# Nanobody mutations at the surface of an ArnR1-like winged helix domain

The target is an ArnR1-like winged helix-turn-helix domain-containing protein from Methanobrevibacter arboriphilus. Its binding site combines loops with parts of strands and helices.

Target sequence: MDIKKDFHNEISFIKAGKYRSLIISDINDKFKTPTEISKSLKIPMRETSRALKELKDHDILEVLDETVKKGRLYKLTPKGFEILKILKNNKYF

Starting nanobody (VHH), 113 residues: DVQLQASGGGSVQAGGSLRLSCVASQNILDFYHMGWYRQVPGSQRERVALITPSDIRYAGSVEGRFTISRDNAKNSIYLQMNNLKPEDSAVYYCRARLNGYYWGQGTQVTVSS

Structure prediction before any mutation:
């Protein structure tokens, strides 16, 4: 029984990026667009979009409207939400 | 196994109201999110409304007219649809996110002029 899988790679990945942990914490259990994240965290749109793509590519985030090109809604995946809980418990915020 | 059952569709005249229900086979607090989608034949399903315990989102075309809600005790979400327009005619589906995406059967909404 090994449901506490190795998230060490994902945590290292999140810690290596300037905005990654801030973004997943800002989303939490909500739905957010890149513009909303950029405004909330005061991160430029280009940096926001880059971090969102990286988090999505690592299955930490998912897009709810794949056919929408602007204003896509992002949400934490089940995996992303588990990682957020780990980061909070270990005081990486 | 997640099962979702949608109901409450029907025919109404423009300006009318309908209330859709979606009952889940398990505690809806287990889901990461739920929502309502709709589809006109020949088109892709489109998002209508999404809900979590702390957040709600509407498609722009329905905002102010539709209200999504949840009743945890009844393992249900609802869609109150007011001031219906002919362009709201579609098959409506509920969806839940757990380890994957789960869809209910559709319920037809028909709005006549």
């Amino acid at each position: 029984m090994d449901i506490k899988k190795d998230f060490h790679n994902e945590i290292s990945f999140i810690k290596a990026g300037k905005y990654r942990s801030l973004i997943i914490s800002d989303i939490n259990d909500k739905f957010k667009t890149p513009t909303e994240i950029s405004k909330s965290l005061k991160i430029p749109m280009r940096e926001t979009s880059r971090a969102l793509k990286e988090l999505k590519d690592h299955d930490i985030l998912e897009v709810l409207d794949e056919t929408v090109k602007k204003g896509r809604l992002y949400k934490l995946t089940p995996k992303g939400f588990e990682i957020l809980k780990i980061l909070k418990n270990n005081k990486y915020f | 196994d997640v099962q979702l059952q949608a109901s409450g569709g029907g025919s109404v005249q423009a300006g009318g109201s309908l209330r859709l229900s979606c009952v889940a086979s398990q505690n809806i607090l287990d889901f990461y999110h739920m929502g309502w989608y709709r589809q006109v034949p020949g088109s892709q399903r489109e998002r209508v409304a999404l809900i979590t315990p702390s957040d709600i989102r509407y498609a722009g075309s329905v905002e102010g007219r539709f209200t999504i809600s949840r009743d945890n005790a009844k393992n249900s979400i609802y869609l109150q649809m007011n001031n219906l327009k002919p362009e709201d005619s579609a098959v409506y589906y509920c969806r839940a996110r757990l380890n994957g995406y789960y869809w209910g059967q559709g319920t037809q909404v028909t709005v006549s002029s």

Numbering is sequential along each chain and follows no antibody scheme. The target's site includes loop residues D29 to T33, L64, D65 and L73, strand residues E62, K75 and L76, and helical residues E36, P78 and F81. All structures and binding effects described here come from computation, not experiment. Each variant carries one mutation in the binder, made on the best design so far and compared with it.

## The arginines of CDR2 and CDR3

R57G, in CDR2, scores far below the starting design. The arginine forms a salt bridge with target E36, hydrogen-bonds to the backbone of F31 and lies against F31 and L73. Glycine has no side chain to do any of this, and the variant cannot be placed reliably on the target.

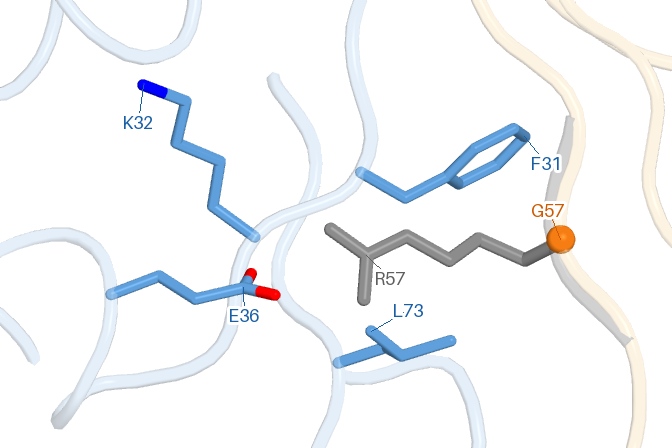
R57G laid onto the earlier design's pose near target F31, K32, E36 and L73, with the old side chain gray, the new residue orange and the target's residues blue. In every panel, a dashed line is a polar contact in that particular model; the text goes by what most predictions agree on, which may be fewer bonds.

In CDR3, R97I is predicted to weaken binding greatly. The arginine pairs with target E62 and rests on P78, whereas isoleucine keeps only the P78 contact. The pose shifts: binder H33 gains contacts with target D29 and F81, but binder D55 loses its hydrogen bond to the F31 backbone. Nonpolar contact apparently cannot replace the charge pair.

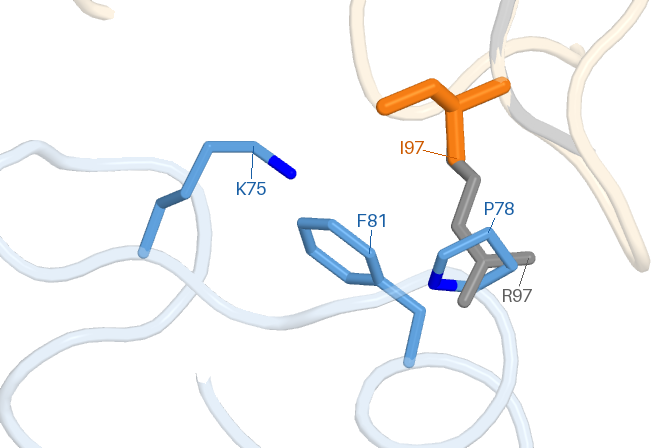
R97I near target K75, P78 and F81, with the old binder laid onto the new pose.

## CDR2 beside the D29–F31 loop

T52S outperforms the starting design in silico and is carried forward. Like threonine, serine hydrogen-bonds to the backbone of target D29 and sits against F31. Nearby, the backbone of binder S54 gains a hydrogen bond to D29. Removing threonine's methyl group may let CDR2 settle more closely onto the target loop.

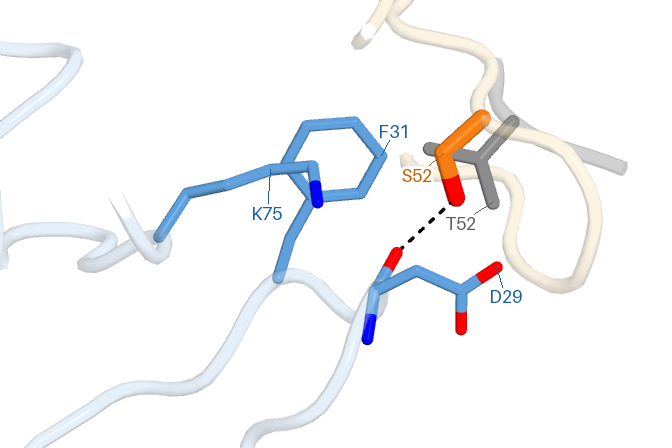
T52S with target D29, F31 and K75.

S52H scores far below the best design so far. Serine's small hydroxyl-bearing side chain gives way to an imidazole ring, and no dependable pose emerges. The space beside target D29 and F31 is probably too tight for the ring.

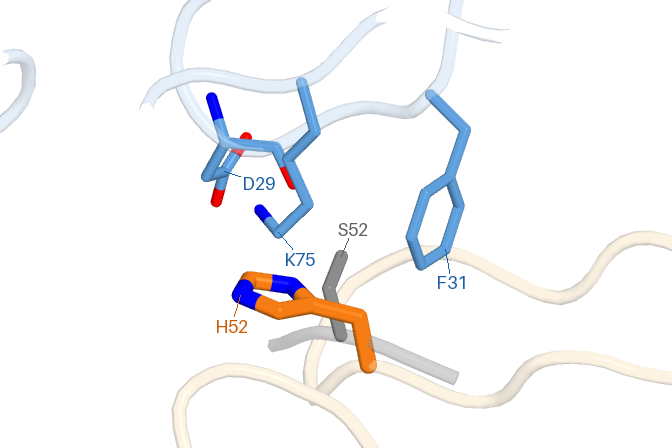
S52H with target D29, F31 and K75.

## CDR1 and CDR3 along the strands and helix

Y32F, in CDR1, leaves predicted binding essentially unchanged and is not kept. Both aromatic rings lie against target P78 and F81, so the tyrosine hydroxyl seems to contribute little.

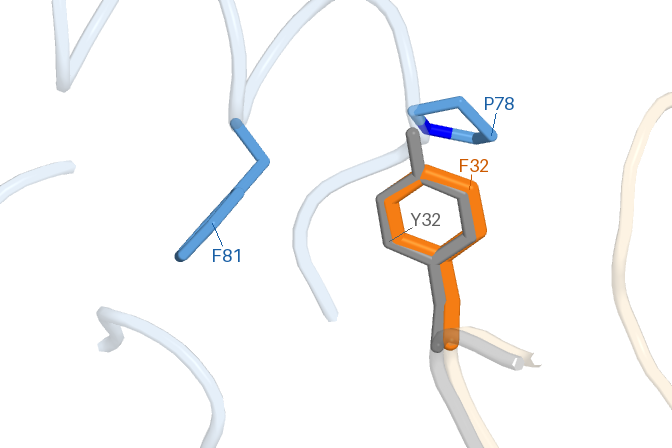
Y32F with target P78 and F81.

R97N underperforms by a wide margin in silico. Short, neutral asparagine loses the salt bridge with target E62 and only grazes K75, L76, P78 and F81. The pose shifts, and although binder Y101 gains a hydrogen bond to target K75, binder Y32 leaves P78 and binder R47 leaves L73. Polarity alone seems a poor substitute for arginine's reach and charge.

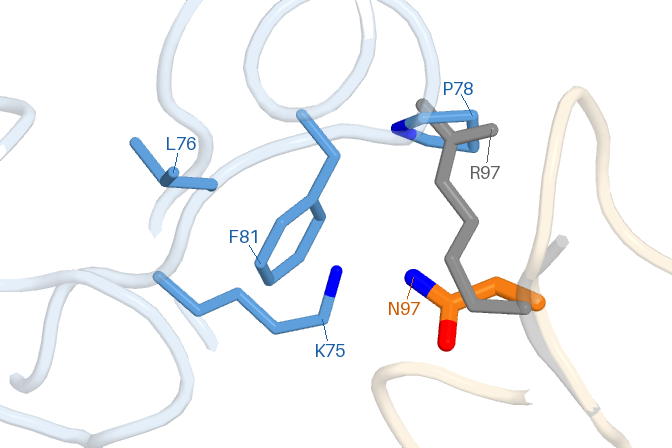
R97N near target K75, L76, P78 and F81, with the old binder laid onto the new pose.

H33S, in CDR1, is predicted to weaken binding sharply. Serine still touches target F31 and K75, as histidine does, while the binder's framework residue R47 loses its packing against target D65. The ring may fill the space between F31 and K75 better, but the contacts do not fully explain so large a drop.

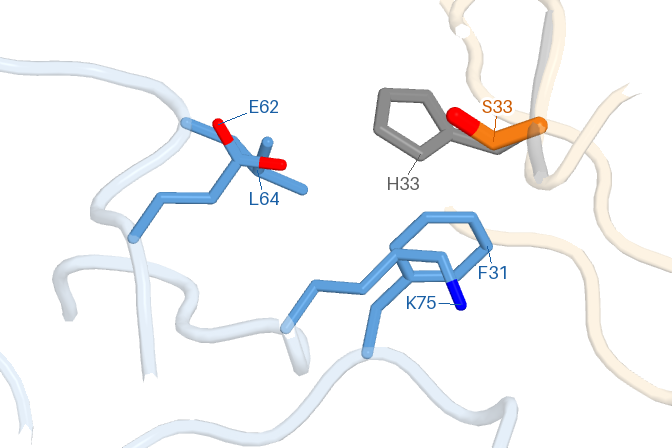
H33S with target F31, E62, L64 and K75.

R97A scores below the best design so far. Alanine gives up the salt bridge with target E62 and hardly reaches P78. In the shifted pose, binder R95 comes close to target K75, putting two positive charges together. The lost E62 pairing is common to all three replacements and is their likeliest shared cost, though the contacts do not show why alanine suffers less.

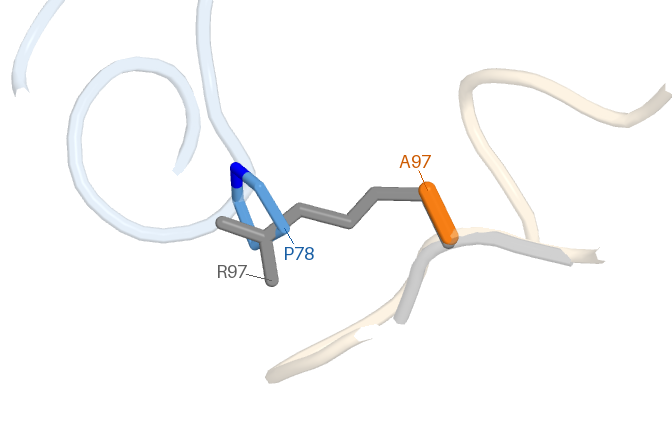
R97A near target P78, with the old binder laid onto the new pose.

## The CDR2 turn and its flanks

P53R is predicted to strengthen binding and joins T52S in the best design so far. Proline simply rests against target D29, whereas arginine hydrogen-bonds to it through the binder's backbone. Proline lacks a backbone NH, so replacing it supplies a donor well suited to aspartate. In this design, binder S52 also bonds to the D29 side chain.

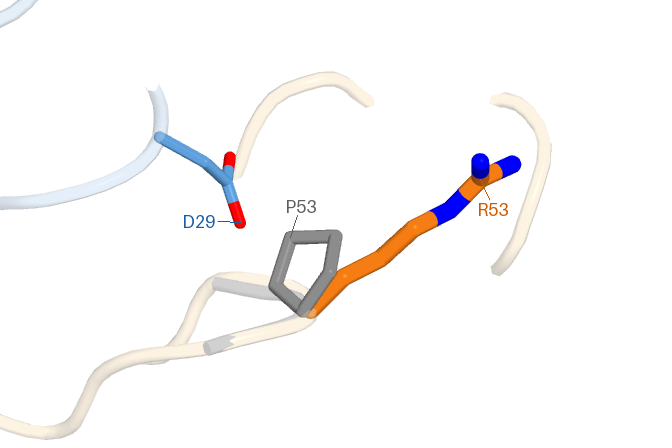
P53R with target D29.

S52Y scores far below the best design so far. The serine it replaces bonds to both the backbone and side chain of target D29 and touches F31. With tyrosine, the modelled complex has no reliable arrangement, which again suggests too little room for a ring.

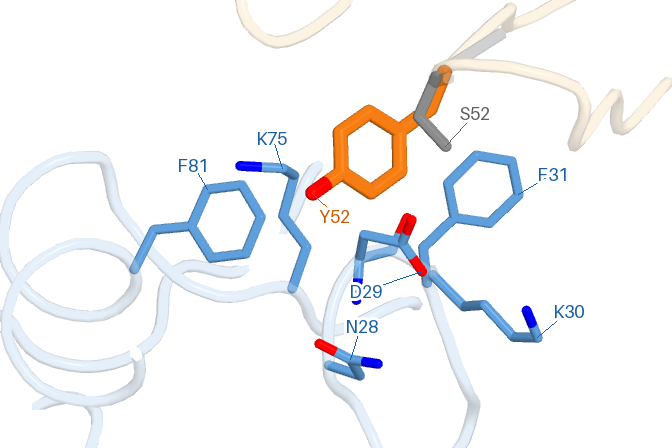
S52Y with target N28, D29, K30, F31, K75 and F81.

With S52N, predicted binding is much weaker. Asparagine retains the hydrogen bond to the target D29 backbone and the F31 contact, but not the bond to the D29 side chain. Binder R53 and S54 also lose their backbone hydrogen bonds to D29. Even a modest increase in size appears to disturb the whole turn.

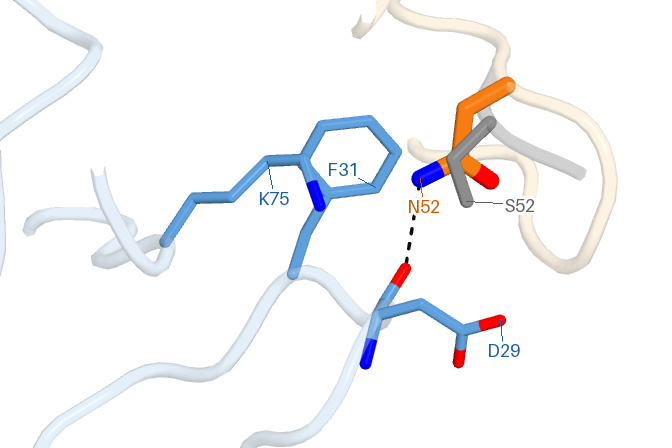
S52N with target D29, F31 and K75.

R53Q performs about as well in silico as the best design so far, and arginine stays. Glutamine makes the same backbone hydrogen bond to target D29. This suggests that the gain over proline comes mainly from the backbone, with little owed to positive charge.

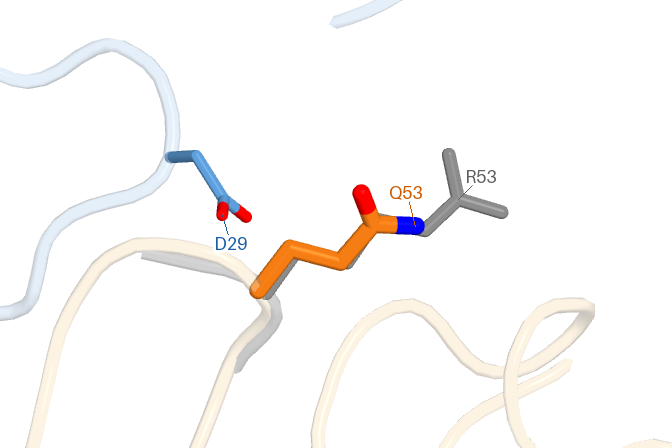
R53Q with target D29.

R57E underperforms in silico. Glutamate still lies against target F31 and L73, but loses the hydrogen bond to the F31 backbone and the salt bridge with E36, whose charge it now shares. Binder Y101 also loses its packing on target E62. The retained F31 and L73 contacts may explain why the penalty is milder than with glycine.

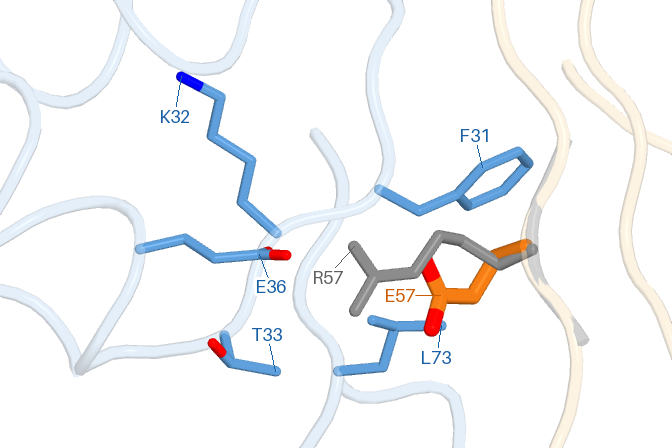
R57E with target F31, K32, T33, E36 and L73.

I51V, also in CDR2, scores level with the best design so far and is not adopted. Either side chain only brushes target F31, so shortening it changes little at the interface.

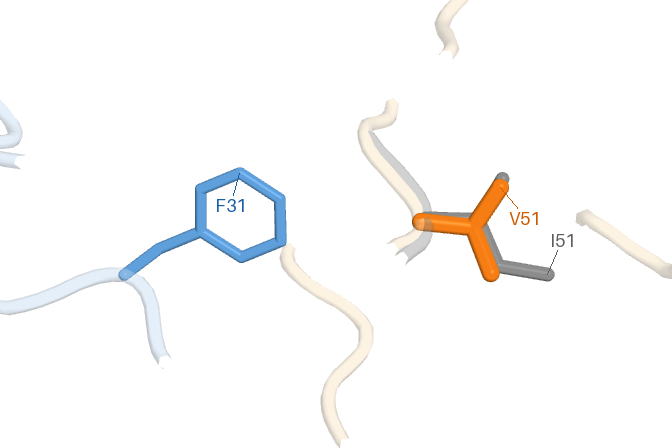
I51V with target F31.

## CDR1 and CDR2 around K75 and F31

Y32N scores above the best design so far and is carried forward. Tyrosine lies against target P78 and F81. Asparagine gives up F81, keeps P78 and adds hydrogen bonds to K75 and the backbone of L76. Its short amide can both donate and accept hydrogen bonds, and apparently suits this polar strand better than either aromatic ring.

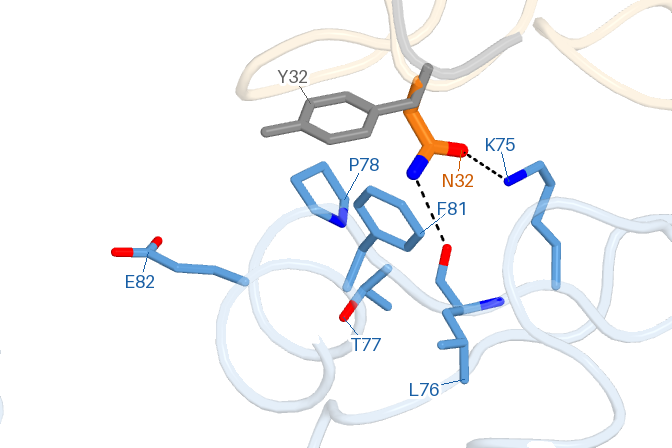
Y32N with target K75, L76, T77, P78, F81 and E82.

S52Y, now made in the design carrying N32, is again predicted to weaken binding greatly. Tyrosine replaces a serine that bonds to the backbone and side chain of target D29 and touches F31, and no trustworthy pose results. The CDR1 mutation does not seem to make room for a ring here.

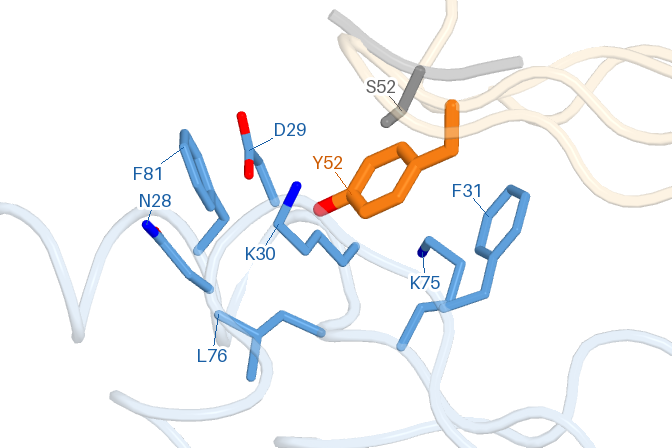
S52Y with target N28, D29, K30, F31, K75, L76 and F81.

## What the target wants from a binder

The best design overall is Y32N+T52S+P53R. It scores far above the starting nanobody, and its interface is predicted with confidence.

Final sequence: DVQLQASGGGSVQAGGSLRLSCVASQNILDFNHMGWYRQVPGSQRERVALISRSDIRYAGSVEGRFTISRDNAKNSIYLQMNNLKPEDSAVYYCRARLNGYYWGQGTQVTVSS

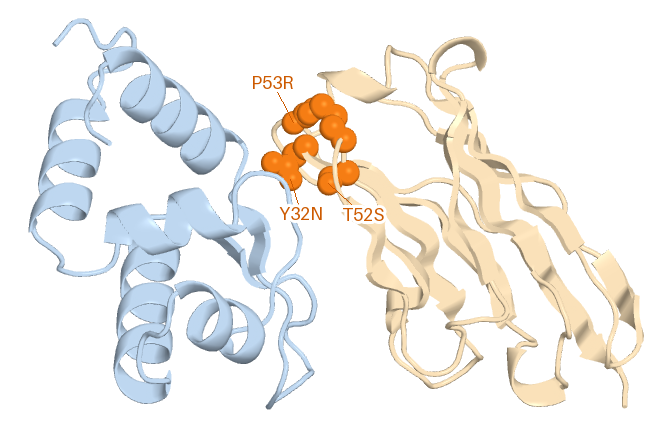
The whole final complex, with the target pale blue, the binder pale orange and the side chains that differ from the start as orange spheres.

At target D29, the predictions favor a close-fitting CDR2 turn in which binder residues 52 to 54 all make hydrogen bonds. Position 52 does best with serine, and position 53 with a residue that has a backbone NH. Binder R53 also forms a salt bridge with D29 in the final model, although glutamine did about as well in an earlier design.

Facing target E36 and E62, the predictions favor long, positive side chains, supplied by binder R57 and R97. In CDR1, they favor histidine at position 33, against target F31 and K75, and asparagine at position 32, bonding to K75 and the L76 backbone. Binder position 51 tolerates isoleucine or valine.

The modelled interface also includes binder L50 and D55 against target F31, binder R47 paired with target D65, and binder Y101 bonded to target E62. These were never mutated, so their individual value is untested.

The predictions argue against side chains larger than serine at binder position 52, proline at 53, shrinking H33 to serine, and removing the positive charge at 57 or 97.